Designing a minibinder against a Gfo/Idh/MocA-like oxidoreductase N-terminal domain-containing protein

The target sequence, which may be a single domain of this protein: MKCSLVSFGQIEIDGRRFDHDVVIEKGRIRRRKKGPSKKQRAAYGHTPLTPDEAVPWSAPLLIVGTGASGQLPITDELYRAAAKRRVEVVARPTAEACELLAAADRKSVAAILHVTC

The starting binder, 67 residues long: MSELERMLEGMLRYIQKMVDRGAEPSKRLLRLIEEFKRNGPTEELFRELEEELSKLIRKNPDAIPDQ

The site consists largely of target loops. On the binder's first helix, Met7, Met11 and Tyr14 gather around target Phe8. On its third helix, Leu53 lies against target Phe8 and Cys117, Ile57 also meets that cysteine, and Glu50 and Ser54 hydrogen-bond to target Ser69 and Gln71 respectively. In the binder's tail, Asp66 forms a salt bridge with target Lys34.

All structures and outcomes here are computed, and none comes from an assay. Each trial changes the best binder so far, called the current lead, and is compared with it.

Trial 1 makes Ser54→Met, and predicted binding is stronger. The serine's hydrogen bond to target Gln71 gives way to methionine packing against target His46 and Cys117. A longer, nonpolar side chain seems to fill space that serine cannot reach. The change is kept.

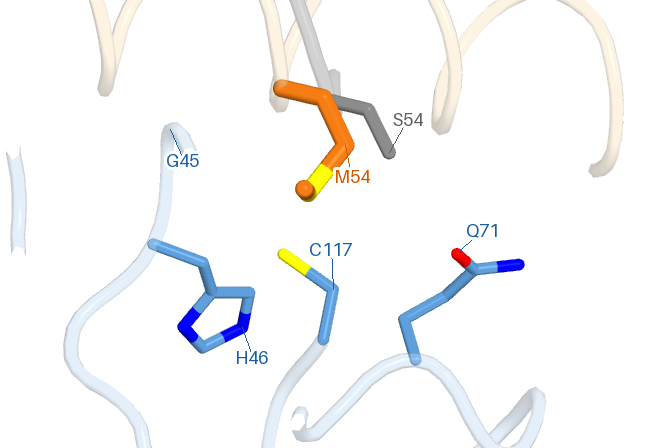
Ser54→Met near target Gly45, His46, Gln71 and Cys117, with the old side chain gray, the new one orange and target residues blue. These views use one predicted model apiece and draw its polar contacts as dashes; the discussion ignores those that don't recur across predictions.

Trial 2, Glu3→Tyr, gives higher predicted affinity. The glutamate has no lasting contact, whereas the tyrosine grazes target Leu5 and Ala95, and binder Met7 now also reaches that leucine. An aromatic ring plausibly suits this nonpolar edge better than a charge does. Tyr3 joins the current lead.

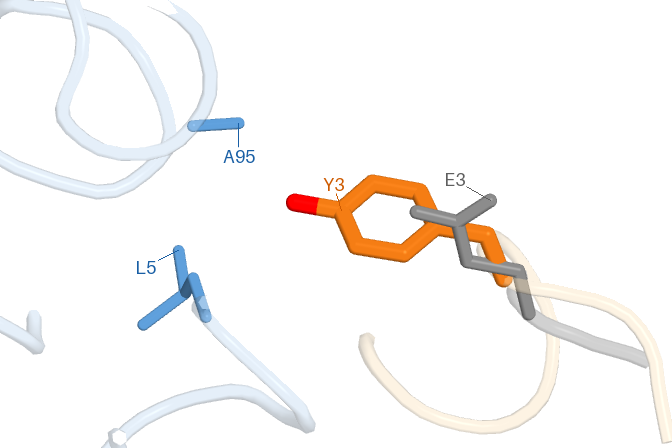
Glu3→Tyr beside target Leu5 and Ala95.

Trial 3 combines Glu44→Ala + Ile57→Met + Gln67→Asn, and the design is predicted to bind more tightly. Binder position 44 stays out of the interface. Met57 rests against target Cys117, which the isoleucine only brushes in the current lead. Binder residue 67 trades hydrogen bonds and packing with target Lys38 for packing against target Lys34. Fuller contact with the cysteine may help, but no single change can take the credit. All three carry forward.

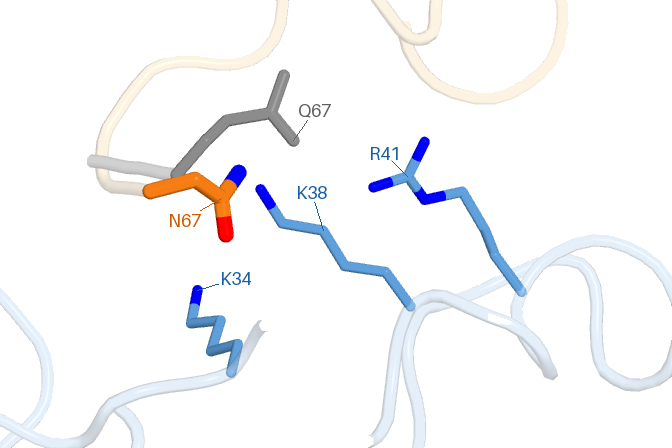
Gln67→Asn with target Lys34, Lys38 and Arg41.

In trial 4, Glu50→Asp + Asp66→Asn + Asn67→Leu, predicted binding is much weaker. The shorter Asp50 keeps the hydrogen bond to target Ser69 but loses target Cys117. Neutral Asn66 gives up salt bridges to target Arg31 and Lys34, leaving binder residues 66 and 67 with only backbone hydrogen bonds to that pair. Lost charge pairing is a likely cost, though the changes are not tested separately. None is kept.

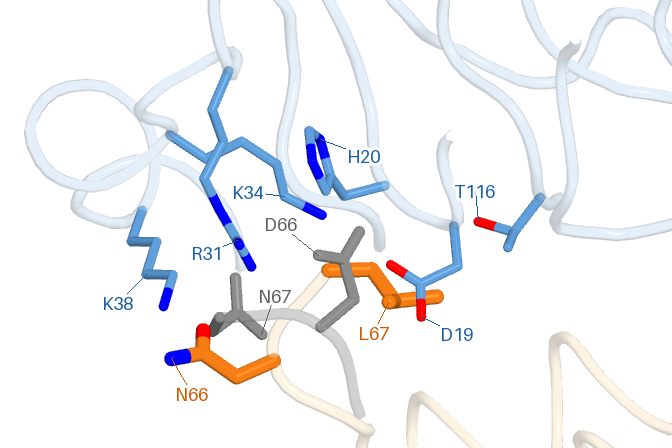
Asp66→Asn + Asn67→Leu near target His20, Arg31, Lys34 and Lys38, with the old binder laid onto the new pose.

Trial 5 tries Tyr3→Leu, and predicted affinity is far lower. Light contact with target Leu5 and Ala95 becomes light contact with target Leu5 and Val6, while the binder's tail even gains salt bridges. These contacts do not explain so large a drop. The tyrosine stays.

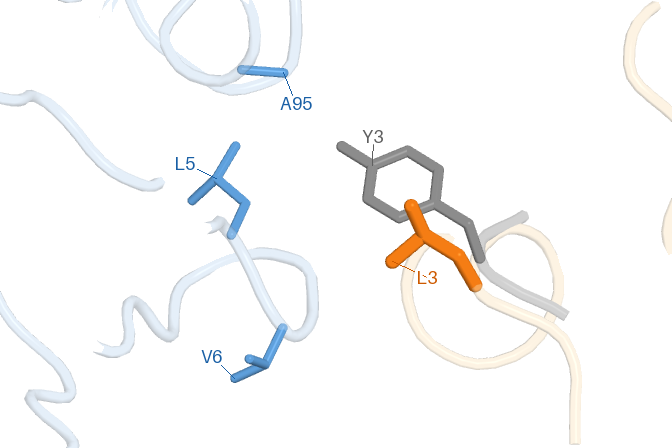
Tyr3→Leu with target Leu5, Val6 and Ala95.

Trial 6, Asn67→Gln, leaves predicted binding essentially unchanged. Packing against target Lys34 loosens into glancing contact with target Lys34 and Lys38. Because this reverses one part of trial 3, it suggests that the earlier gain comes from one or both of the other changes. The current lead keeps Asn67.

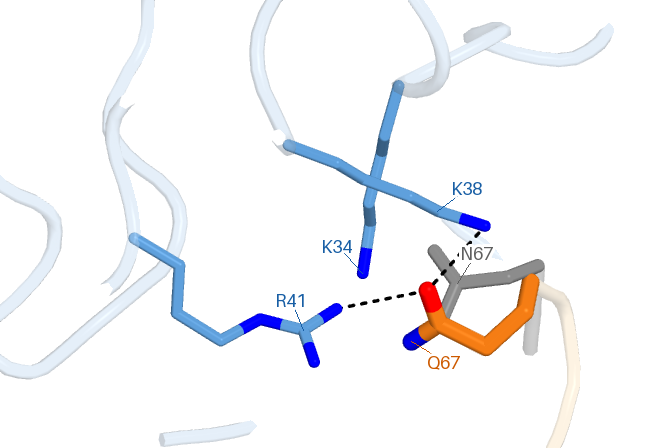
Asn67→Gln near target Lys34, Lys38 and Arg41.

With Glu50→Thr in trial 7, predicted affinity is about the same. Threonine preserves the hydrogen bond to target Ser69 and packs there instead of against target Cys117. Binder Phe46 gains contacts while binder Met7 and Met57 lose some, so the shifts may cancel. A negative charge appears dispensable here, but the change is not adopted.

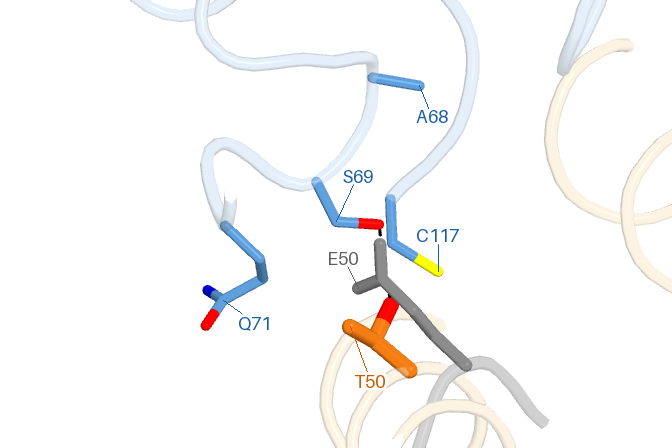
Glu50→Thr among target Ala68, Ser69, Gln71 and Cys117.

Trial 8 makes Leu8→His + Leu12→Val, and predicted binding is improved. Neither position holds a contact with the target before or after, yet binder Phe46 now settles against target Phe8 and Ala68. The effect may be indirect, through the way the binder's helices sit together. Both changes are kept, their separate contributions unknown.

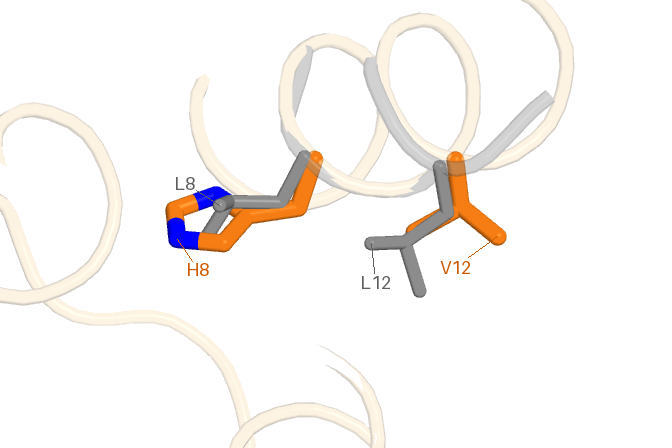
Leu8→His + Leu12→Val, with no target residue close enough to draw.

Trial 9, Glu50→Tyr, is predicted to weaken binding greatly. In the current lead, the glutamate hydrogen-bonds to target Ser69 and Gln71. Tyrosine lies against both but bonds instead to the backbone of target Cys117, and binder Phe46 loses target Phe8 and Ala68. The ring may be too bulky for this polar spot, and the change is dropped.

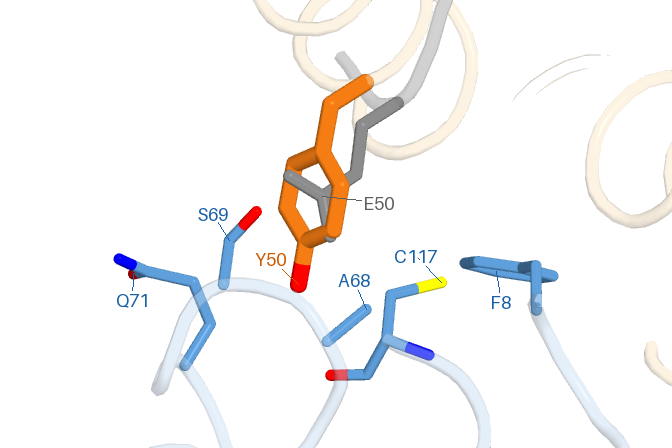
Glu50→Tyr with target Phe8, Ala68, Ser69, Gln71 and Cys117.

Trial 10 combines Tyr3→Arg + Arg47→Glu + Asn67→Gln, and predicted binding is reduced. Arg3 replaces the ring's light nonpolar contacts with a hydrogen bond to the backbone of target Leu5. Binder position 47 remains out of contact, and Gln67 leaves target Arg31 for a backbone hydrogen bond to target Lys38. Since Asn67→Gln alone is neutral in trial 6, suspicion falls on the other two. All are discarded.

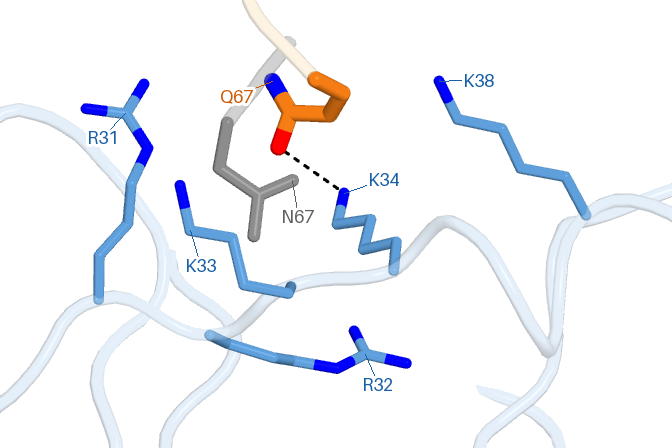
Asn67→Gln beside target Arg31, Lys34 and Lys38.

In trial 11, Tyr3→Thr, the design is predicted to bind more weakly. The small threonine no longer reaches target Leu5 or Ala95. Binder Met7 also loses target Leu5, and binder Phe46 loses target Phe8. The ring may help seat the first helix, and it remains in the current lead.

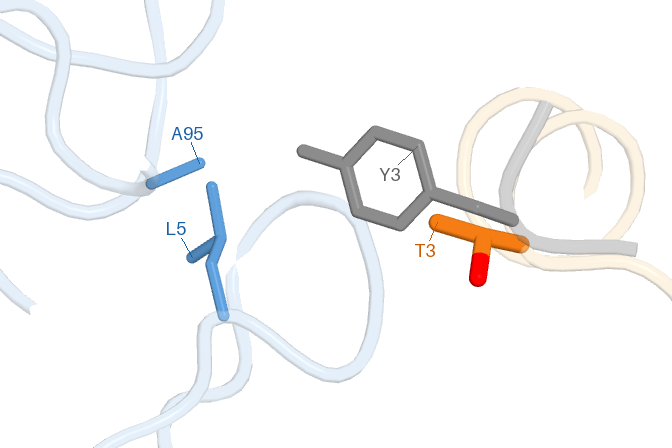
Tyr3→Thr with target Leu5 and Ala95.

Trial 12 makes Met7→Gln, and predicted affinity is lower. Methionine spans target Leu5, Ser7, Phe8 and Ala68. Glutamine retains only the serine and phenylalanine, adding a hydrogen bond to the latter's backbone. That bond apparently cannot repay the lost nonpolar packing, so the binder keeps Met7.

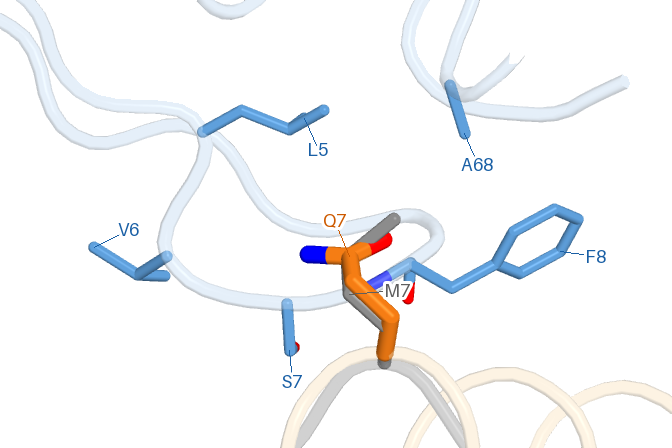
Met7→Gln among target Leu5, Ser7, Phe8 and Ala68.

After Tyr14→Gln in trial 13, predicted binding is about unchanged. Glutamine gives up target Thr116 but still lies against target Phe8. Neither the tyrosine ring nor its contact with the threonine seems essential. The current lead stands.

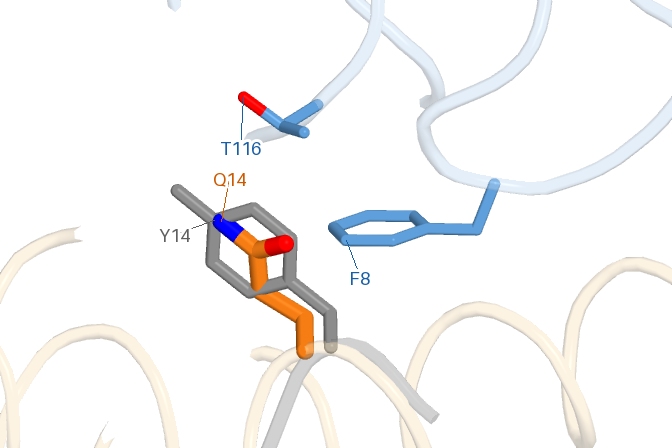
Tyr14→Gln near target Phe8 and Thr116.

Trial 14 is Met57→Lys, and predicted binding is far weaker. Both side chains pack against target Cys117, although binder Phe46 loses target Phe8 in the variant. The contacts change little for such a loss. One possible reason is the cost of drawing a charged group away from water into the interface. The methionine is retained.

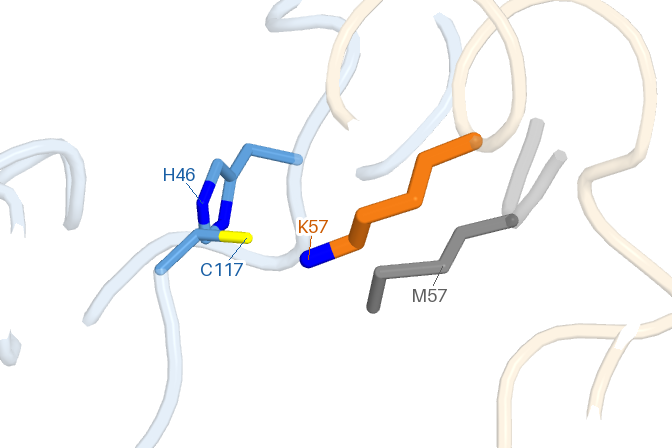
Met57→Lys beside target His46 and Cys117.

Trial 15 repeats Tyr3→Leu, now in a binder carrying His8 and Val12, and predicted binding is reduced. Leucine meets target Val6 in place of target Leu5 and Ala95, and binder Met54 shifts from target His46 to Gln71. Nonpolar character alone seems insufficient at binder position 3, which remains tyrosine.

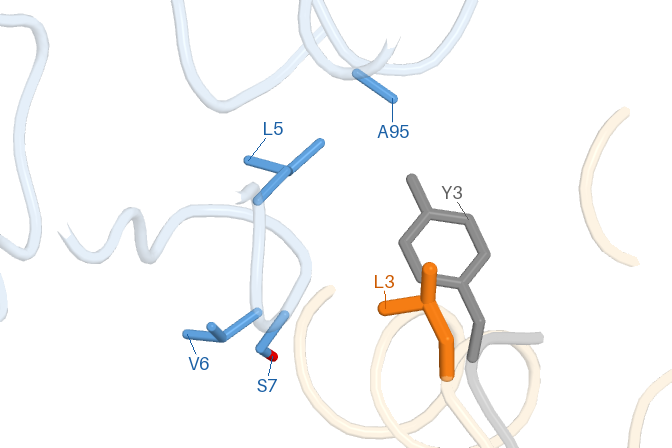
Tyr3→Leu near target Leu5, Val6, Ser7 and Ala95.

Trial 16, Tyr14→Ile, is predicted to strengthen binding. Like glutamine, isoleucine keeps target Phe8 and loses target Thr116, so its advantage may lie in presenting a compact, wholly nonpolar surface to the ring. Binder Pro61 also gains target Arg41. Binder Met54 shifts just as in trial 15, making that movement an unlikely explanation by itself. Ile14 enters the current lead.

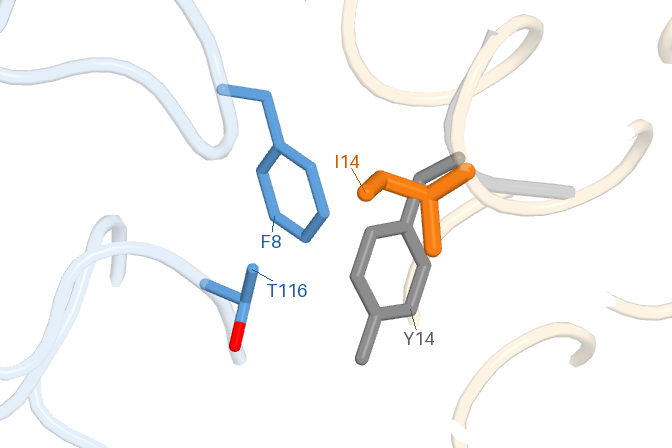
Tyr14→Ile with target Phe8 and Thr116.

Trial 17 makes Arg13→Ala, and predicted affinity stays about level. Alanine removes a hydrogen bond to target Ser7 and puts nothing in its place. The bond seems to contribute little, perhaps because water can substitute for it. The binder keeps Arg13.

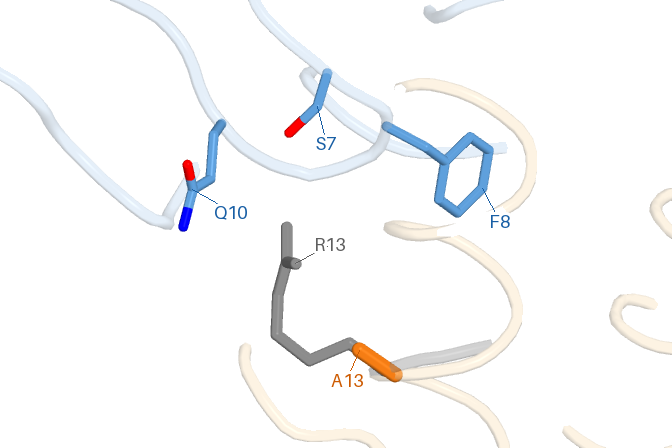
Arg13→Ala near target Ser7, Phe8 and Gln10.

The best design is that of trial 16, predicted to bind far more tightly than the start, with a confidently modelled interface. It carries Glu3→Tyr + Leu8→His + Leu12→Val + Tyr14→Ile + Glu44→Ala + Ser54→Met + Ile57→Met + Gln67→Asn.

Its sequence: MSYLERMHEGMVRIIQKMVDRGAEPSKRLLRLIEEFKRNGPTEALFRELEEELMKLMRKNPDAIPDN

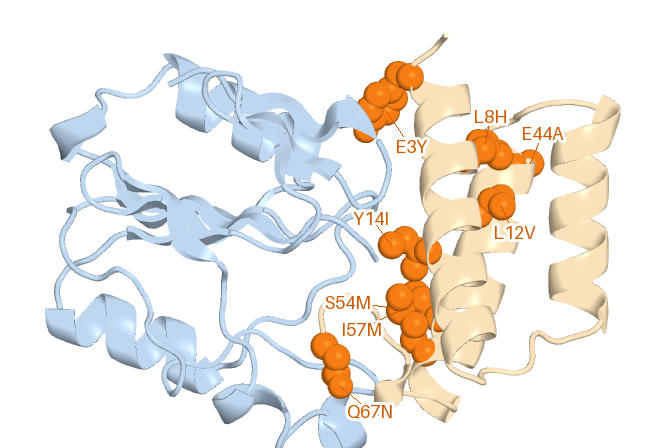
The final complex, with the target pale blue, the binder pale orange and side chains that differ from the start as orange spheres.

The predictions favor a binder that covers target Phe8 and Cys117 with nonpolar side chains. Binder Met7, Met11, Ile14 and Phe46 surround the phenylalanine, binder Met54 and Met57 meet the cysteine, and binder Leu53 bridges the two. At the edge, binder position 3 does best with tyrosine among the residues tried. Binder position 50 suits glutamate or threonine, each able to hydrogen-bond to target Ser69. An acidic residue at binder position 66 complements target Arg31 and Lys34, though its value, like that of binder His8 and Val12, is inferred from combined changes. Binder positions 13 and 67 appear more forgiving. What the predictions disfavor in the binder is a polar glutamine at 7, a charged lysine at 57, a bulky tyrosine at 50 and a smaller side chain in place of the ring at 3.